Mutating a minibinder against a DUF2218 protein

A histidine on a helical face of the target, hydrogen-bonded by acidic side chains from separate binder helices, was the most distinctive residue of this site. The target was a DUF2218 domain-containing protein from Actinomycetota, and its partner was a 94-residue minibinder. All structures and changes in binding were computed, with nothing measured.

Target sequence: MTGSSFTTQALVATDRPSRYLVQLCKHFGHKIQTVWTEHEGELYFDFGTALLRTRPEGLHITCTTGDAETLDRLADVVERHLVRFGAKDELVVAWTSTGQAA

Starting binder: GPTEEAIEVSREFLRRLVEEEGDPAARAVLEFLESPEGRERLEAAAAEDARLFNGEPPTAEEIFDALLGVAKEATGRLTSDATERIFMAFLESR

The predicted pose of the binder on its target:
């Protein structure tokens, strides 16, 4: 049964969360369906969904997939792009997983 | 200015990628950037982004990503895999 939902999230400290949100959404919009504003973004990968939302303290990211291996893959894809895109700001992504099922 | 400098960084990277690897996708992006249409469309995209962020000029990374997106849309000669590969190579070079 593959109806389980696996979720992880991170709050990435930055004083420019909207800028990174827009960059991520525009970048991935070349390849996948995206819906976004300056303050909220949804990235619809084939294997999961990443949700982006600006907060006063930074960029909040939530990744959700159907199993733990693809969750790790989705989180890595998002983190790898964000960290390299924002390298001069030295962004740190620390994931906290929730809602996992065996 | 900063936008012109970012565009030059993009051009130099693409030129090296073409020269070192003979990459046909990088060549297509470079040809697009060097065309009057390509330059105008990239500058329009950069201006739109700057408007969103209170006139702050885009970074070299933002410009390069915009270039790949506009080139893919305008030419029809680029796949998503090719633009992603080239984008990640650019980020690694920074």
């Amino acid at each position: 049964m593959t109806g389980s939902s696996f979720t992880t999230q991170a709050l990435v400290a930055t004083d420019r969360p909207s800028r990174y949100l827009v960059q991520l959404c525009k970048h991935f919009g070349h390849k996948i369906q995206t819906v976004w504003t300056e303050h909220e973004g949804e990235l619809y990968f084939d294997f999961g969904t990443a949700l982006l939302r600006t907060r006063p303290e930074g960029l909040h990211i939530t990744c959700t997939t159907g199993d733990a291996e693809t969750l790790d893959r989705l989180a890595d894809v998002v983190e790898r792009h964000l960290v390299r895109f924002g390298a001069k700001d030295e962004l740190v992504v620390a994931w906290t997983s929730t809602g996992q099922a065996a | 200015g900063p936008t012109e400098e970012a565009i030059e960084v993009s051009r130099e990277f693409l030129r090296r990628l073409v020269e070192e690897e003979g990459d046909p996708a990088a060549r297509a992006v470079l040809e697009f950037l060097e065309s009057p249409e390509g330059r105008e469309r990239l500058e329009a995209a950069a201006a739109e982004d700057a408007r969103l962020f209170n006139g702050e000029p885009p970074t070299a990374e933002e410009i390069f990503d915009a270039l790949l997106g506009v080139a893919k849309e305008a030419t029809g000669r680029l796949t998503s895999d090719a633009t992603e590969r080239i984008f990640m190579a650019f980020l690694e070079s920074r």

That histidine was target H27, held by binder D65 from helix 4 and E84 from helix 5. Helix 5 also lay against target K31, H81, R84 and F85, while binder helix 3 and the following loop covered the region around target R19, V22 and K26. Each step mutated the reference, meaning the best binder so far.

With P57Q, the predicted association with the target was on par with the reference. This loop proline had hydrogen-bonded to target R19 through its backbone, whereas glutamine only grazed the arginine. That bond seemed to matter little, and the starting design remained the reference.

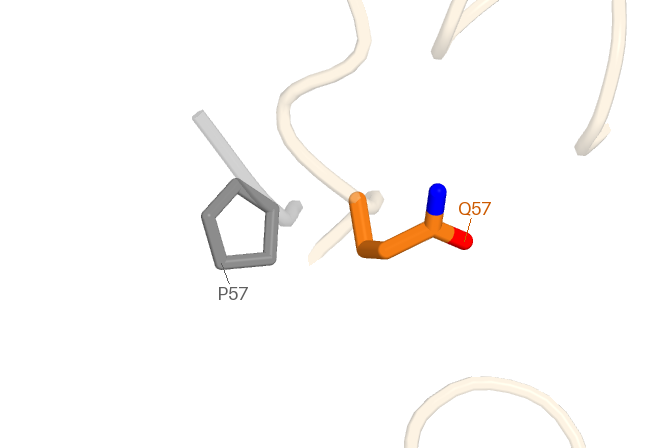
P57Q in close-up, with the old side chain gray and the new one orange; target residues, blue in other close-ups, are too distant to appear. Each close-up shows one of several predicted models, with close polar atoms joined by dashes; the discussion ignores those that don't recur across predictions.

For E61D/D65I, predicted affinity diminished. On binder helix 4, E61 had only brushed target Q23, but D65 had both bonded to and rested against target H27. The variant could not be placed reliably and was dropped. Isoleucine cannot make that hydrogen bond, which made it the likelier culprit, although the mutations were not separated.

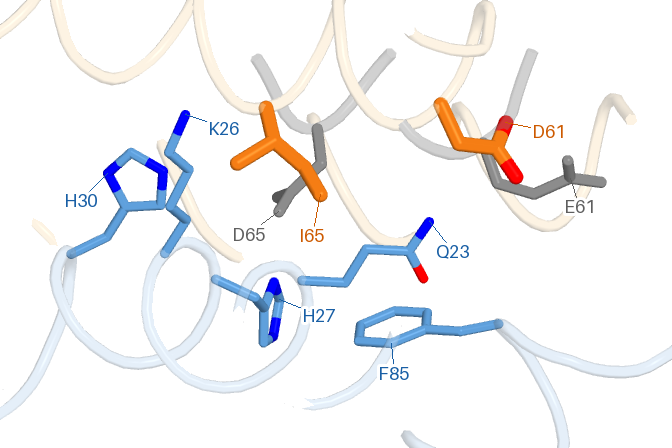
E61D/D65I with target Q23, K26, H27, H30 and F85.

Modelled engagement of the target by the F87Y variant waned. On helix 5, tyrosine kept the phenylalanine's packing against target H27 and F85 and added a hydrogen bond to target Q23, but binder L52 lost contact with target E38. The new bond may not have repaid the cost of taking a hydroxyl out of water, and the mutation was not kept.

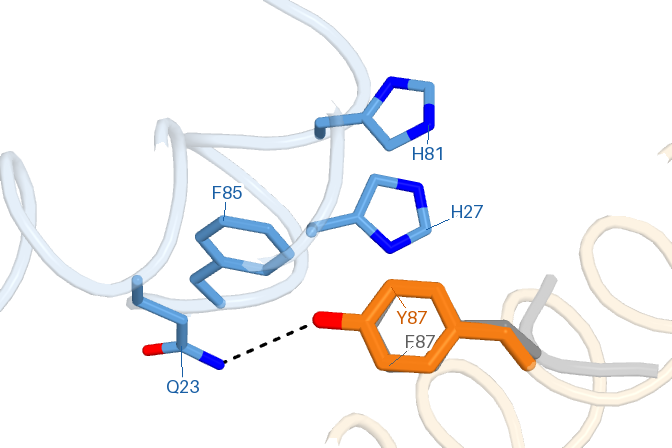
F87Y with target Q23, H27, H81 and F85.

As a result of L52Q/F87M/M88F, predicted affinity was gained. On helix 3, Q52 kept the leucine's contact with target E38, leaned on target V22 and used its amide to hydrogen-bond to target K26. On helix 5, M87 held target F85 but gave up H27, while the broader ring of F88 extended the old contact with target H81 to R84. No single mutation could be credited from this step, and all three entered the new reference.

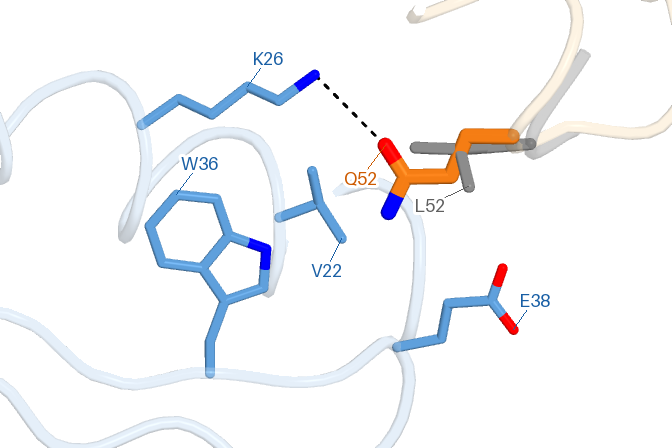
L52Q with target V22, K26, W36 and E38.

E84L appeared to impair predicted binding severely. From helix 5, the glutamate had hydrogen-bonded to target H27 and H81 and formed a salt bridge with target K31. Leucine can do neither, which probably explained why no dependable binding mode emerged. The glutamate stayed.

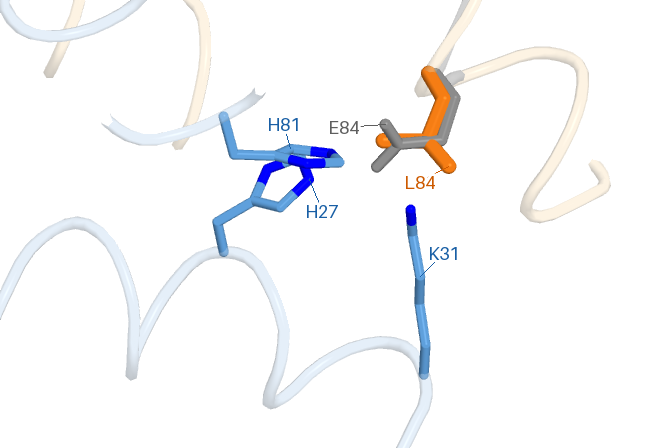
E84L, with the variant laid onto the earlier design's pose, beside target H27, K31 and H81.

For the binder carrying A50R/D65E/M87L, computed association was disfavored relative to the reference. Position 50 on helix 3 made no lasting target contact before or after. E65 kept the bond to target H27 and also reached target F85, against which L87 packed as methionine had. Elsewhere, binder D49 switched its salt bridge from target K26 to R19, binder Q52 left target V22, and binder K72 lost its bond to the backbone of target H30. These scattered losses may have accounted for the decline, and the set was discarded.

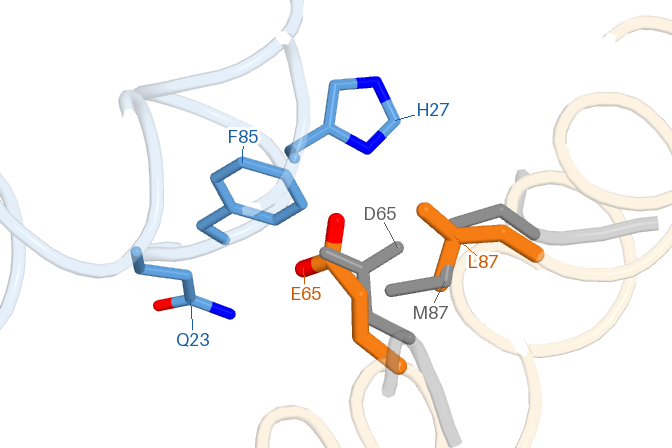
D65E and M87L with target Q23, H27 and F85.

With F88L, predicted affinity fell below that of the reference. Leucine still touched target H81 but no longer covered R84. Binder M87 picked up target H27, while binder Q52 lost target V22. An aromatic face, able to lie along an arginine as well as a histidine, seemed the better fit for this part of helix 5, and F88 remained.

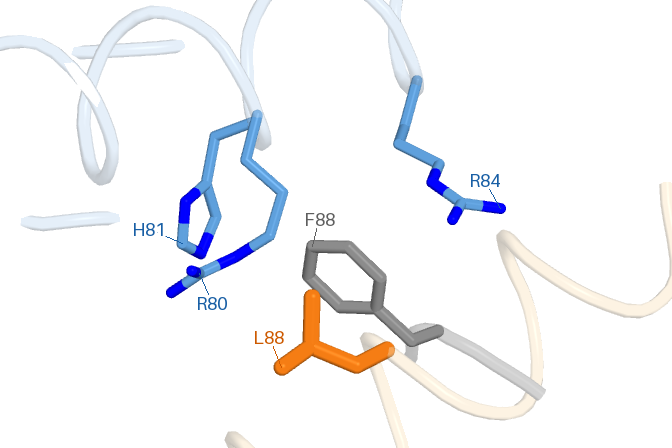
F88L with target R80, H81 and R84.

Engagement by the E62M variant was predicted to weaken. The helix 4 glutamate had formed a salt bridge with target R19 and packed against target Q23. Methionine lay against both but carried no charge. Even with a new contact between binder Q52 and target W36, packing apparently could not replace the ion pair, so the reference stood.

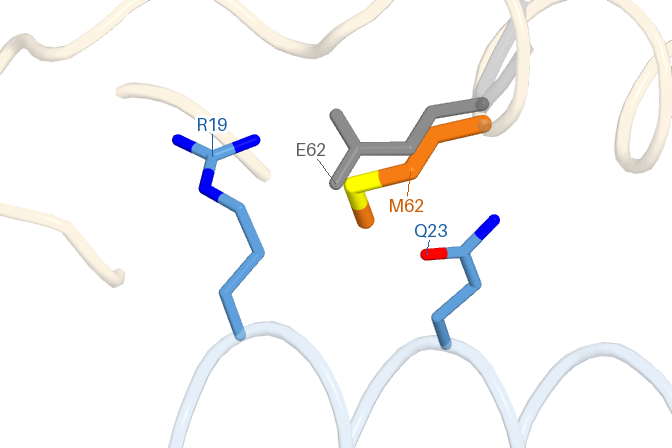
E62M with target R19 and Q23.

Through D49L/F88M/E92Q, computed affinity was lost. Binder D49 on helix 3 and E92 on helix 5 had formed salt bridges with target K26 and R84, respectively, and neither replacement held a steady contact. M88 reached target H81 but not R84. Binder Q52 and F53 also slipped off target V22 and S18, respectively. Any of these losses could have contributed, and none of the mutations was retained.

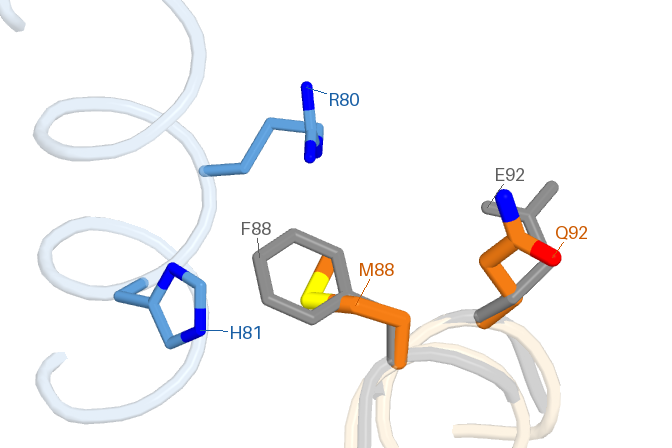
F88M and E92Q, with the old binder laid onto the new pose, beside target R80 and H81.

D49L/T59S/M87Q appeared to harm modelled binding greatly. Previously, binder D49 had paired with target K26, T59 in the loop had skimmed target R19, and M87 had rested on target F85. A polar amide might suit that phenyl ring poorly, but with no trustworthy complex to inspect, the cause stayed open. The variant was set aside.

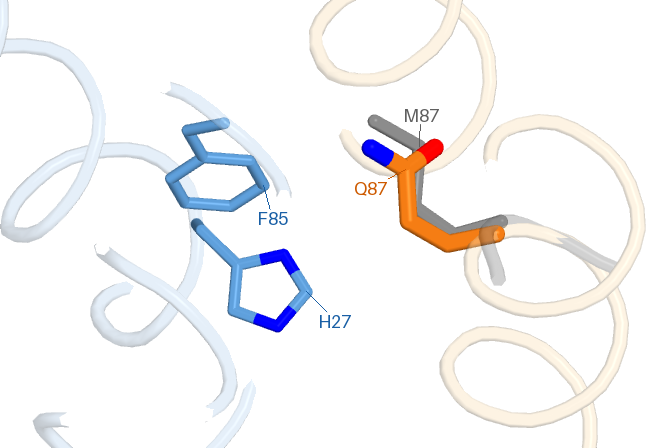
M87Q with target H27 and F85.

For E56N/F88L, predicted affinity dropped far below the reference, which was kept. The binder loop lost the charge that had paired E56 with target R19, helix 5 lost the ring over target H81 and R84, and no convincing placement was found. Since F88L alone had been less damaging, E56N probably added to the harm.

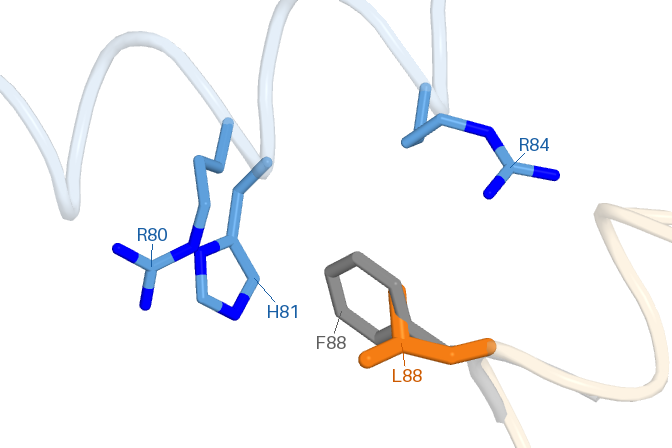
F88L, with the variant laid onto the earlier design's pose, beside target R80, H81 and R84.

Computed engagement by the D65M variant waned sharply. Methionine removed the carboxylate that had bonded to target H27, and the binder's position became uncertain, as it had in the variant containing isoleucine here. This time the mutation stood alone, suggesting that hydrophobic bulk was no substitute for the aspartate. It was not carried forward.

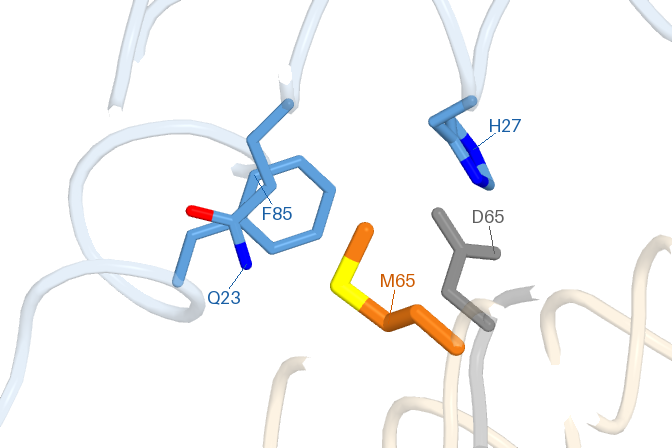
D65M with target Q23, H27 and F85.

As a result of D65E, much predicted affinity was lost. Glutamate kept the charge, yet the aspartate's contact with target H27 gave way to an unresolved complex, so side-chain length seemed to matter too. E65 had reached that histidine when accompanied by A50R/M87L, with a milder penalty, and the contacts did not explain the difference. D65 stayed in the reference.

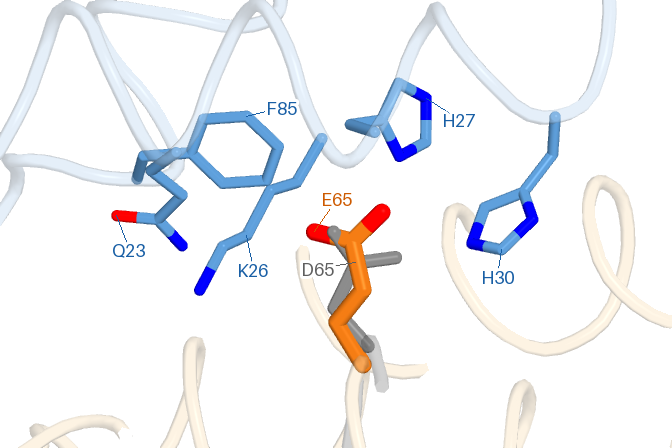
D65E with target Q23, K26, H27, H30 and F85.

K72M appeared to improve predicted binding. On helix 4, the lysine had hydrogen-bonded to the backbone of target H30, whereas methionine packed against that residue. Binder E73 also settled against H30, and binder S80 gained hydrogen bonds to target K31. Removing a positive charge near that target lysine, while keeping a long flexible chain, plausibly let the surfaces fit more closely. This variant became the reference.

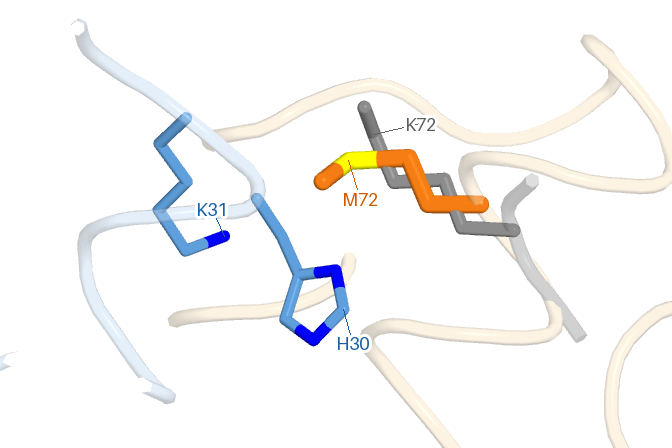
K72M with target H30 and K31.

For the binder carrying E84K/E92K, predicted association was strongly disfavored. On helix 5, E84 had tied together target H27, K31 and H81, and E92 had paired with target R84. Reversing the charges presumably set lysines against an already basic surface. No credible arrangement resulted, and both mutations were dropped.

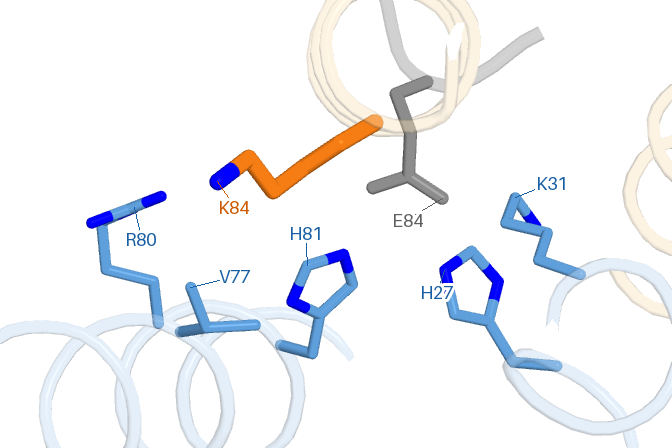
E84K with target H27, K31, V77, R80 and H81.

With D49Q/E92D, predicted affinity improved over the reference. Binder Q49 gave up the salt bridge to target K26 and made only glancing contact with it and target R19, while the shorter D92 preserved the salt bridge to target R84. These contacts did not explain the gain, though they suggested that the ion pair at position 49 was dispensable here. Both mutations passed into the reference.

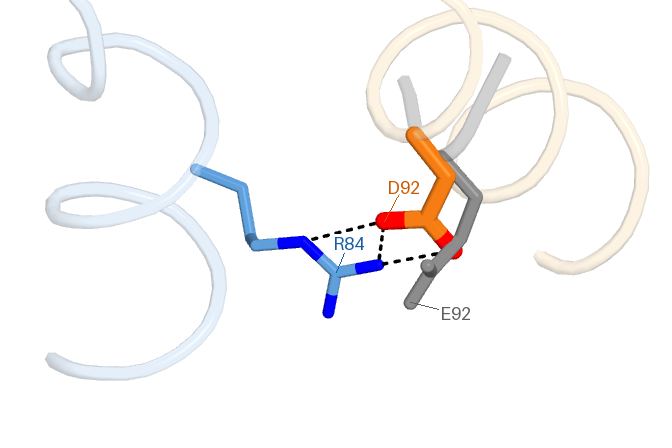
E92D with target R84.

Modelled engagement by the Q52T/G69A/F88L variant fell steeply. The shorter T52 lost the hydrogen bond to target K26 and merely brushed target E38. L88 kept target H81 but surrendered R80 and R84. On helix 4, A69 pressed on target H30, which glycine had scarcely touched, and binder E73 lost its hold on that histidine, perhaps through crowding. Binder T83 also lost its bond to target K31. New hydrogen bonds from binder Q49 to target K26 and binder D65 to target Q23 evidently did not compensate, and the reference was unchanged.

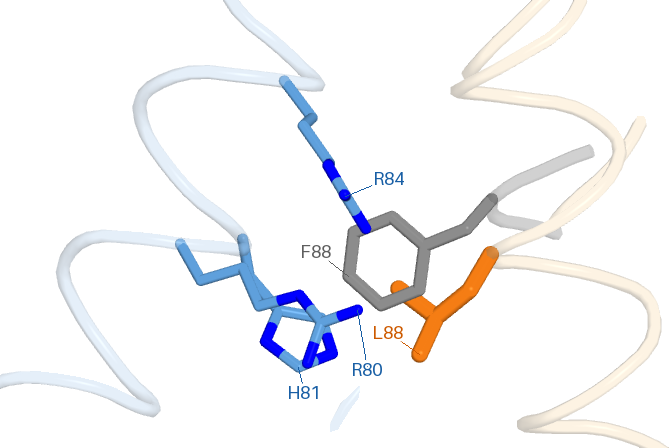
F88L with target R80, H81 and R84.

Following L17R/T83I, predicted affinity was lost. Position 17 on helix 1 had no persistent target contact as either residue, while isoleucine at 83 on helix 5 removed the threonine's hydrogen bond to target K31, and binder E84 stopped packing against target H81. The missing hydroxyl offered the more direct explanation, although an effect of R17 on the binder's fold could not be excluded. Neither mutation was kept.

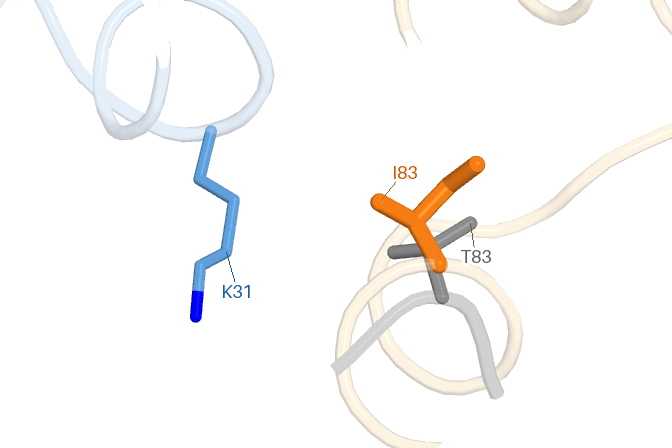
T83I with target K31.

The best design overall carried D49Q/L52Q/K72M/F87M/M88F/E92D. It was predicted to bind far better than the start, and its interface was modelled with confidence.

Final binder: GPTEEAIEVSREFLRRLVEEEGDPAARAVLEFLESPEGRERLEAAAAEQARQFNGEPPTAEEIFDALLGVAMEATGRLTSDATERIMFAFLDSR

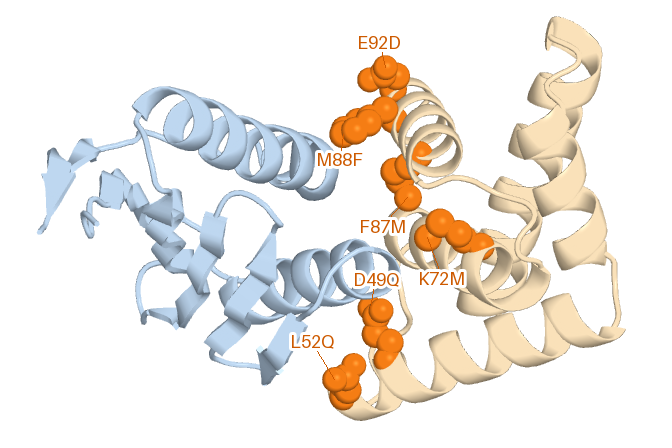
The final complex, with the target pale blue, the binder pale orange and the side chains that differ from the start as orange spheres.

Taken together, the predictions favored a binder that met this basic, histidine-rich surface with well-placed acids. At the centre, they favored aspartate at binder position 65 for target H27, and glutamate at 84 for target H27, K31 and H81. On the flanks, binder E56 and E62 paired with target R19, and binder D92 with target R84. Neutral hydrogen bonds came from binder Q52 to target K26 and binder T83 to target K31, though those positions were only mutated in combination.

For packing, the predictions favored phenylalanine at binder position 88, across target R80, H81 and R84, and methionine at 72, against target H30. Binder M87 on target F85 belonged to the best design but was never isolated, while binder F53, E73 and L91 made contacts that went untested. The changes to avoid, on these predictions, were hydrophobic replacements for the acids at 62, 65 and 84, a longer acid at 65, paired lysines at 84 and 92, tyrosine at 87 and loss of the aromatic ring at 88.